# Side-chain swaps in a minibinder against a Gloeobacter protein

The target is a putative restriction endonuclease domain-containing protein from Gloeobacter.

Target sequence: MIARLKQSLLGWVEPLGLGVVLDRGGCNATAPDLAFLAMNRLRNAPFRLGLPVPDLVVKVESAPSQREALTRQIQSWLDRGVVVCLLVETWAKTVSIFREGQVVTLGLEEVLSLPEILPGWEWKLAAL

Starting binder sequence: MRRLYKRYARRARRLKAEIGDDPEKQELMEALEVYLDIFRNLVDQLERAEELAKTGIHPGRIARIIEAKKEALAQRKKIIEAHLRAIAN

The predicted pose of the binder on its target:
Amino acid sequence: MIARLKQSLLGWVEPLGLGVVLDRGGCNATAPDLAFLAMNRLRNAPFRLGLPVPDLVVKVESAPSQREALTRQIQSWLDRGVVVCLLVETWAKTVSIFREGQVVTLGLEEVLSLPEILPGWEWKLAAL
Amino acid sequence: MRRLYKRYARRARRLKAEIGDDPEKQELMEALEVYLDIFRNLVDQLERAEELAKTGIHPGRIARIIEAKKEALAQRKKIIEAHLRAIAN
């Protein structure tokens, strides 16, 4: 499921040169499961160590007991300048979209789009 | 610039094997790998532009493209070297 989302993002981002999609492969336990950094952020980043703040962060919620900790983490990312956070709620088969001051939850019958950071990209939510 | 990329990539590979599970160095390595990929893509673009220059077609435009790519590579060299140094320490 998260792998299908990663492939959709890469398939859109790489041919158009829009930025970089990062996965959890080398990350620590508090890192996002996926991140997208727009090329504009990468080009304009100050000459300092590390990557700039991503435009998009994705985190998987495997059980409802994780919600409090994940929500705090998401708020921290939004406070630091992440534009959109997605919470993929595998236990409920939903995706919650966190933006500053709002949360929208989508079910399997709906289409995810993030026009503010990925104009033209769409993701049809599929059954887990 | 191709040889420089290969030297940076080789050094990054050696460092990656040495840092283990250190979370700070893992984050720096992730960043370094992103910046190396950007550098490699710019090298590819520069080489294509240099091949086009041999054709003599649009020589002023191709010359400007080559100079812009060289400047972008110089900027990326600085950030890559800073990351290599920080990871090694």

All structures and binding outcomes described here come from computation, not measurement.

Mutant 1. Q75R leaves predicted binding essentially unchanged from the starting design, which remains the current lead. Gln75, on binder helix 3, rests against target Phe47, whereas the longer, charged arginine finds no lasting partner. That particular contact therefore seems to contribute little.

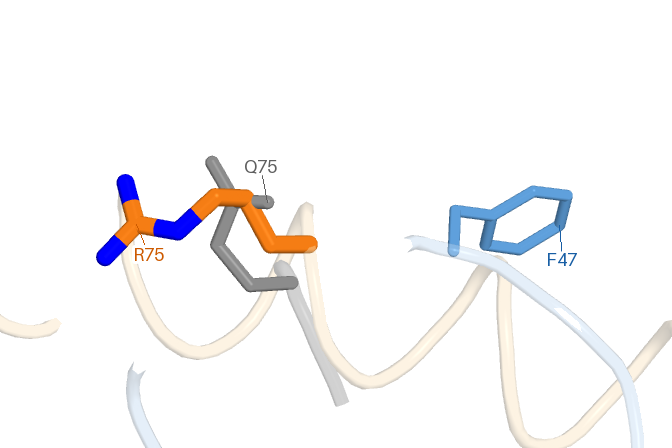
Q75R near target Phe47, with the old side chain in gray, the new one in orange and target residues in blue. Only one of the repeated predictions is pictured each time, with dashes for its possible hydrogen bonds; the text follows the consensus of the predictions, so the two can differ.

Mutant 2. With I38T, the binder is predicted to bind more weakly, and the swap is dropped. Ile38 on helix 2 makes a hydrophobic contact with target Leu42. The mutant cannot be placed reliably, but threonine is smaller and more polar, and probably covers the leucine less well.

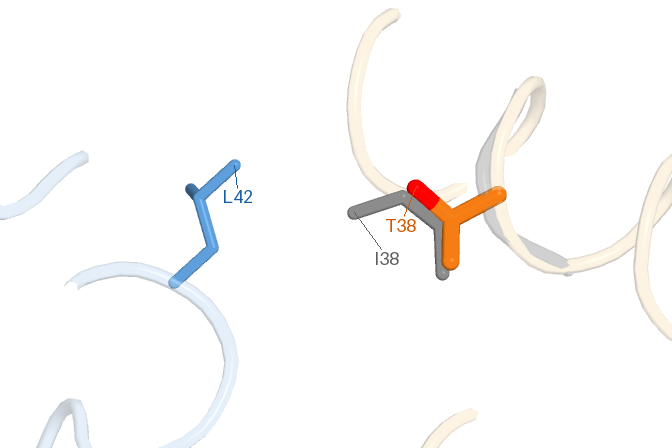
I38T laid onto the earlier design's pose, beside target Leu42.

Mutant 3. E30Q ranks far lower and is discarded. Glu30 on helix 2 lies against target Leu22, and the mutant's position on the target is uncertain. Glutamine keeps the shape but removes the charge, which suggests an electrostatic cause, although the leucine contact does not explain one.

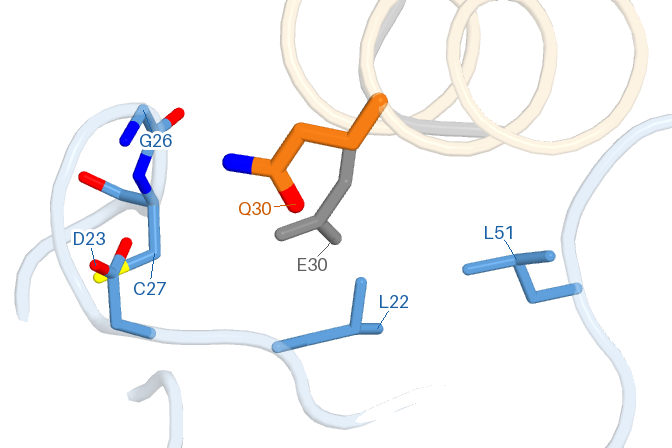
E30Q laid onto the earlier design's pose, with target Leu22, Asp23, Gly26, Cys27 and Leu51.

Mutant 4. A82S makes no appreciable difference to predicted binding and is not kept. Alanine and serine at this helix 3 position both only graze target Leu49, so the added hydroxyl appears to have little to gain or disturb.

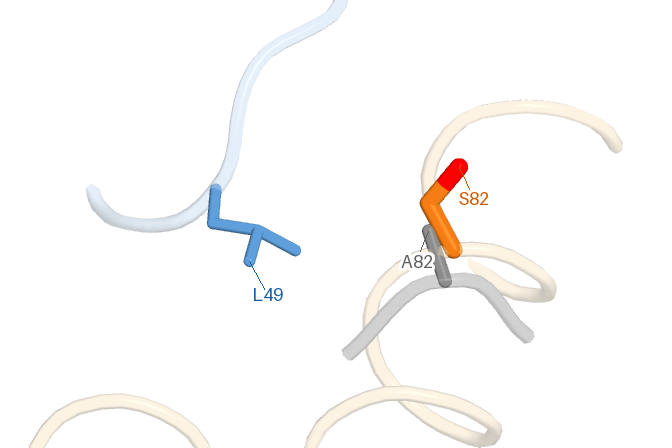
A82S beside target Leu49.

Mutant 5. Q75I and A86F together reduce predicted binding, and neither is retained. In the current lead, Gln75 meets target Phe47 and Ala86, also on helix 3, meets target Leu49. The mutant yields no dependable binding arrangement. Phenylalanine may be too bulky for the space alanine occupies, but the effects of the two swaps cannot be separated.

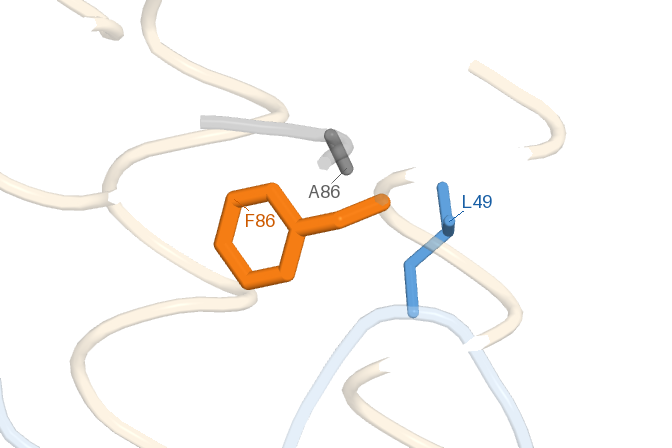
A86F beside target Leu49.

Mutant 6. Q75V is predicted to bind much more weakly and is set aside. How it sits on the target is unresolved, leaving the fate of the Phe47 contact unknown. Since arginine gives up that contact without penalty, the cause may be valine itself, which is short, beta-branched and less suited to a helix. Isoleucine in mutant 5 shares that branching.

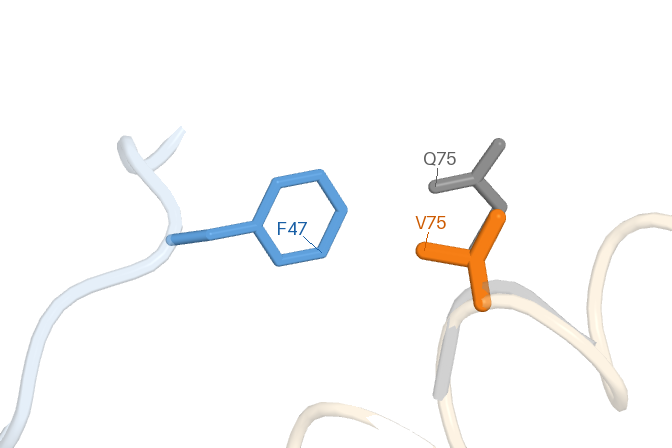
Q75V laid onto the earlier design's pose, near target Phe47.

Mutant 7. Q26R ranks about level with the current lead, which stays in place. Neither side chain at this helix 2 position engages the target consistently. The neighboring binder Glu27 gains a salt bridge to target Arg24, with no evident net benefit.

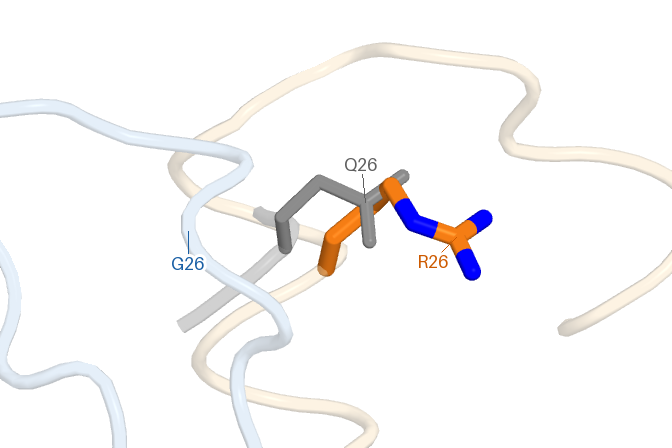
Q26R near target Gly26.

Mutant 8. L28F sharply reduces predicted binding and is rejected. Leu28 on helix 2 nestles against target Leu49, while the mutant has no well-defined placement. Both side chains are hydrophobic, so the likely difficulty is the size and rigid, flat shape of the ring.

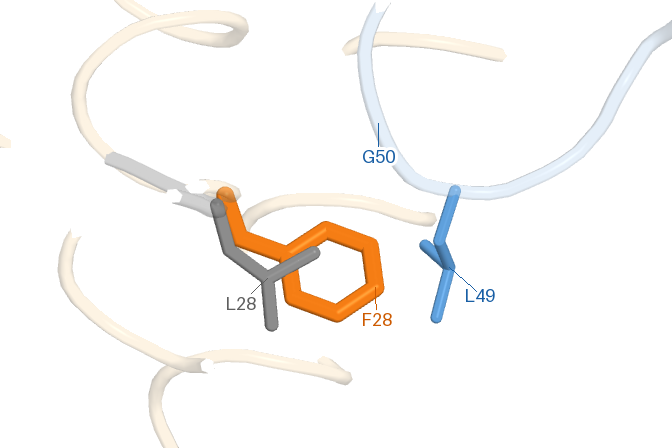
L28F laid onto the earlier design's pose, with target Leu49 and Gly50.

Mutant 9. V34M is predicted to bind much more tightly and becomes the current lead. Val34 on helix 2 touches target Val20, Leu42 and Leu51, whereas Met34 reaches target Pro52 and the binder shifts position. Binder Tyr35 moves from target Leu51 to Pro52, Glu30 picks up Leu51, and Asp37 forms a salt bridge with target Arg24. The long, flexible methionine seems to allow a better seating of the helix, so the gain may extend well beyond its own contact.

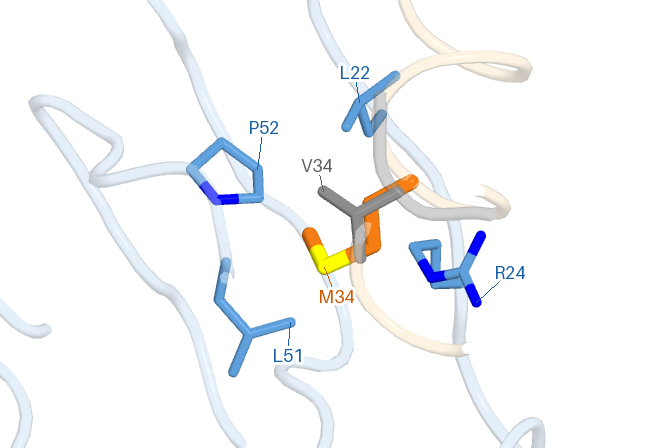
V34M with the old binder laid onto the new pose, among target Leu22, Arg24, Leu51 and Pro52.

Mutant 10. N41S with R76I improves predicted binding, and both swaps enter the current lead. On helix 2, Ser41 keeps the contact Asn41 has with target Val20. On helix 3, Arg76 lies along target Leu42 and hydrogen-bonds to its backbone, while Ile76 only brushes target Leu42 and Ala45. Binder Glu71 now meets target Arg43, and Gln75 settles against target Ala45 with a hydrogen bond to its backbone. Binder Tyr35 loses its hydrogen bond to the target Gly50 backbone, and Ala68 leaves Arg43. A resettling of helix 3 may account for the gain, but neither swap can be credited alone.

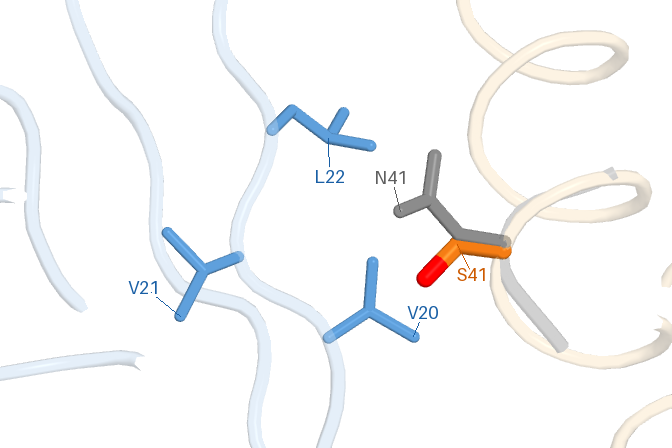
N41S with target Val20, Val21 and Leu22.

Mutant 11. After S41D, predicted binding is about the same, so serine stays. Aspartate preserves the contact with target Val20, suggesting that this site tolerates a small charged residue. Binder Met34 gains target Leu51 and Ile65 gains target Gly17, while Gln45 loses contact with target Glu14.

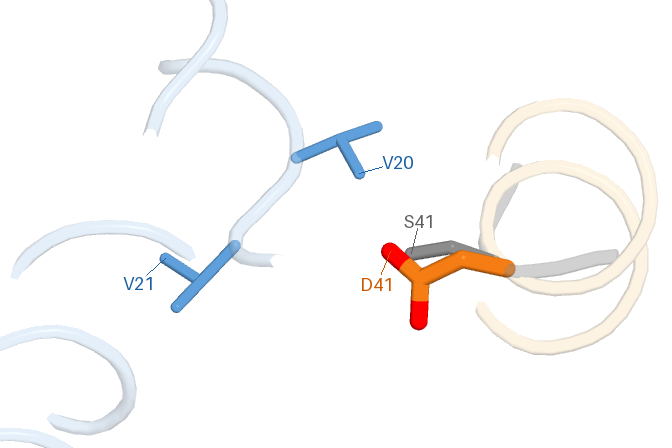
S41D with target Val20 and Val21.

Mutant 12. Q45D ranks far below the current lead and is dropped. Gln45 on helix 2 lies against target Glu14 and hydrogen-bonds to the backbone of target Gly19. The shorter aspartate loses that bond and brings a negative charge close to Glu14, probably causing repulsion. The binder shifts, losing the Asp37 salt bridge to target Arg24, the Ile38 contact with target Leu37 and the Ser41 contact with target Val20. New contacts with target Pro15, Gly50 and Leu51 do not compensate.

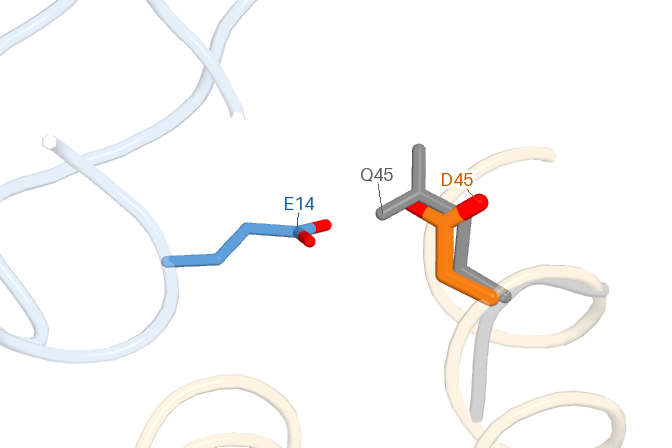
Q45D with the old binder laid onto the new pose, beside target Glu14.

Mutant 13. K69Q ranks higher and is carried forward as the current lead. Lys69 on helix 3 skims target Gly17 and Met39, and Gln69 skims only Met39. Next to it, binder Ala68 regains contact with target Arg43. Removing a positive charge may ease the approach to that arginine, though these modest contact changes do not establish the reason.

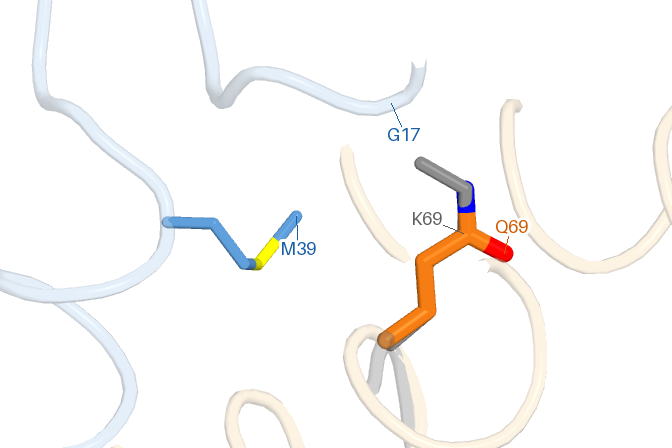
K69Q near target Gly17 and Met39.

Mutant 14. A82W leaves predicted binding effectively unchanged and is not adopted. Ala82 now contacts target Phe47, and tryptophan spans both Phe47 and Leu49. Together with the earlier serine swap, this suggests a permissive edge position where extra hydrophobic surface adds little.

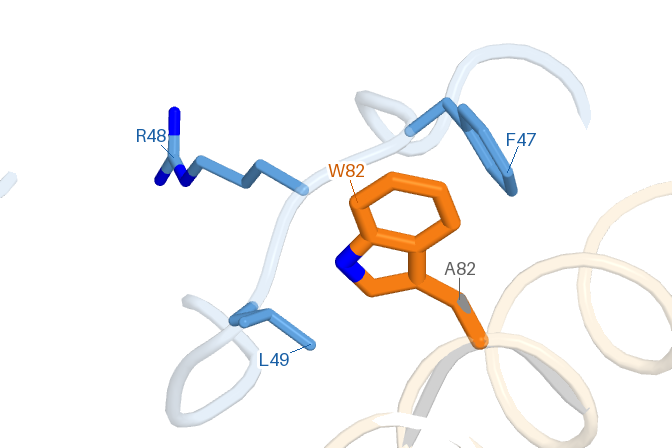
A82W with target Phe47, Arg48 and Leu49.

Mutant 15. The L42A and A68L double mutant is predicted to bind more weakly, and the current lead is retained. Binder Leu42 on helix 2 fits against target Val20, Met39 and Leu42, of which alanine keeps only Val20. Leu68 on helix 3 adds target Met39 to the Arg43 contact. Binder Glu30 gains a hydrogen bond to target Thr30, and Met34 reaches target Pro32 and Pro54. However, the salt bridge to target Arg24 disappears, Ile38 leaves target Leu42 and Ser41 leaves Val20. A hollowed hydrophobic center is a plausible cause, although neither swap is tested alone.

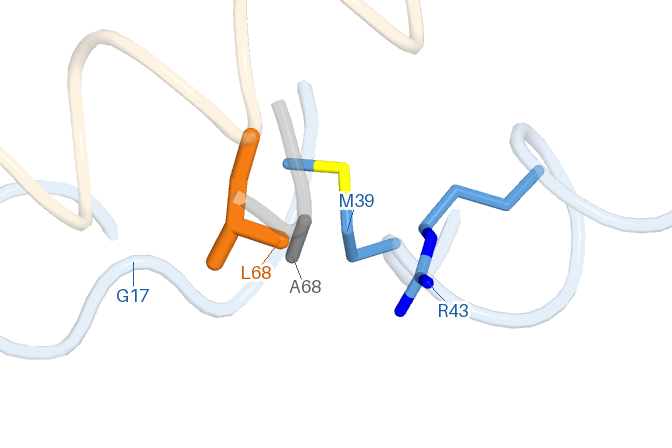
A68L with target Gly17, Met39 and Arg43.

Mutant 16. R61M plus E71I, both on helix 3, ranks about the same, and neither is kept. Arg61 lightly touches target Pro15 and Leu16, while methionine makes no persistent contact. Ile71 still lies against target Arg43 but cannot form the salt bridge that Glu71 makes. Binder Tyr35 gains target Leu51, and Ala68 loses Arg43. The bridge appears dispensable, unless other changes offset its loss.

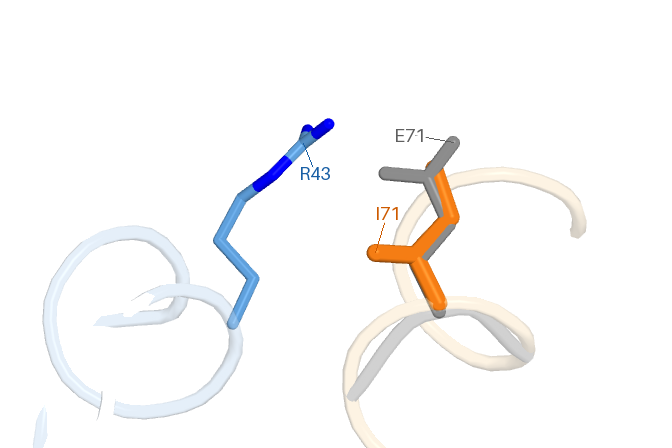
E71I beside target Arg43.

Mutant 17. When M34K is combined with I38L, predicted binding is reduced, and both are discarded. Met34 touches target Leu22 and Pro52, but lysine keeps only Pro52. Leu38 retains the contacts of Ile38 with target Leu22, Leu37, Leu42 and Pro52, and adds Val20. Binder Tyr35 gains target Leu51, while Asp37 loses its salt bridge to target Arg24. A positive charge on a hydrophobic patch near Arg24 may be unfavorable, but a contribution from I38L cannot be excluded.

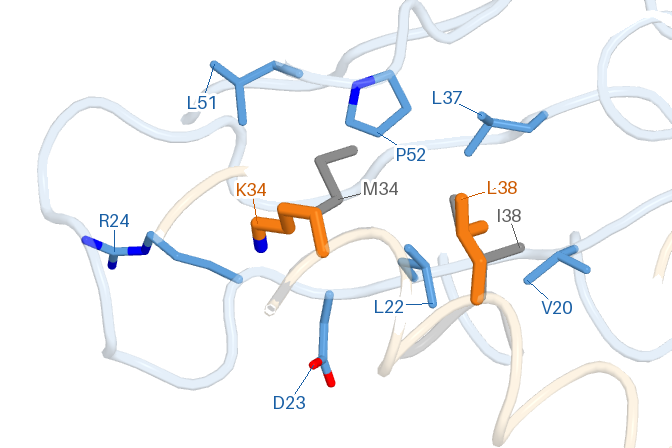
I38L and M34K with target Val20, Leu22, Asp23, Arg24, Leu37, Leu51 and Pro52.

The best design overall is mutant 13, carrying V34M, N41S, K69Q and R76I. It ranks far higher than the starting design, and its interface is predicted with confidence.

Final binder sequence: MRRLYKRYARRARRLKAEIGDDPEKQELMEALEMYLDIFRSLVDQLERAEELAKTGIHPGRIARIIEAQKEALAQIKKIIEAHLRAIAN

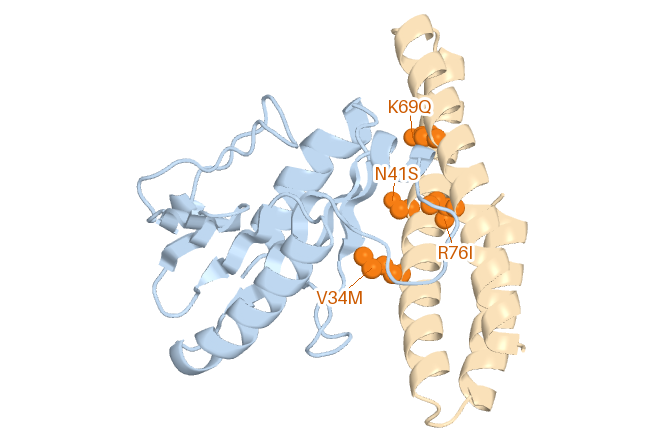
The final complex, with the target in pale blue, the binder in pale orange and side chains that differ from the start as orange spheres.

The predictions favor a hydrophobic center on binder helix 2, with Met34, Ile38 and Leu42 covering target Val20, Leu22, Leu37, Met39, Leu42 and Pro52. Polar residues flank it. Binder Asp37 pairs with target Arg24, a bridge lost in every lower-ranked mutant after it appears. Gln45 hydrogen-bonds to the target Gly19 backbone, and binder Arg48 pairs with target Glu14. Glutamate is preferred to glutamine at position 30, at least in the starting design.

Along the target loop from Ala45 to Pro52, the modelled interface uses aliphatic side chains at binder positions 28, 31, 79 and 86, the ring of Tyr35, and hydrogen bonds from Gln75 and His83 to the target backbone. Near target Arg43, the predictions favor glutamine over lysine at binder position 69, and Ser41 with Ile76 is favored as a pair. Positions 26 and 82 appear tolerant.

The predictions argue against aspartate at binder position 45, threonine at 38, phenylalanine at 28 and valine at 75. Lysine at 34, alanine at 42 and phenylalanine at 86 also warrant caution, though each is seen only alongside a second swap.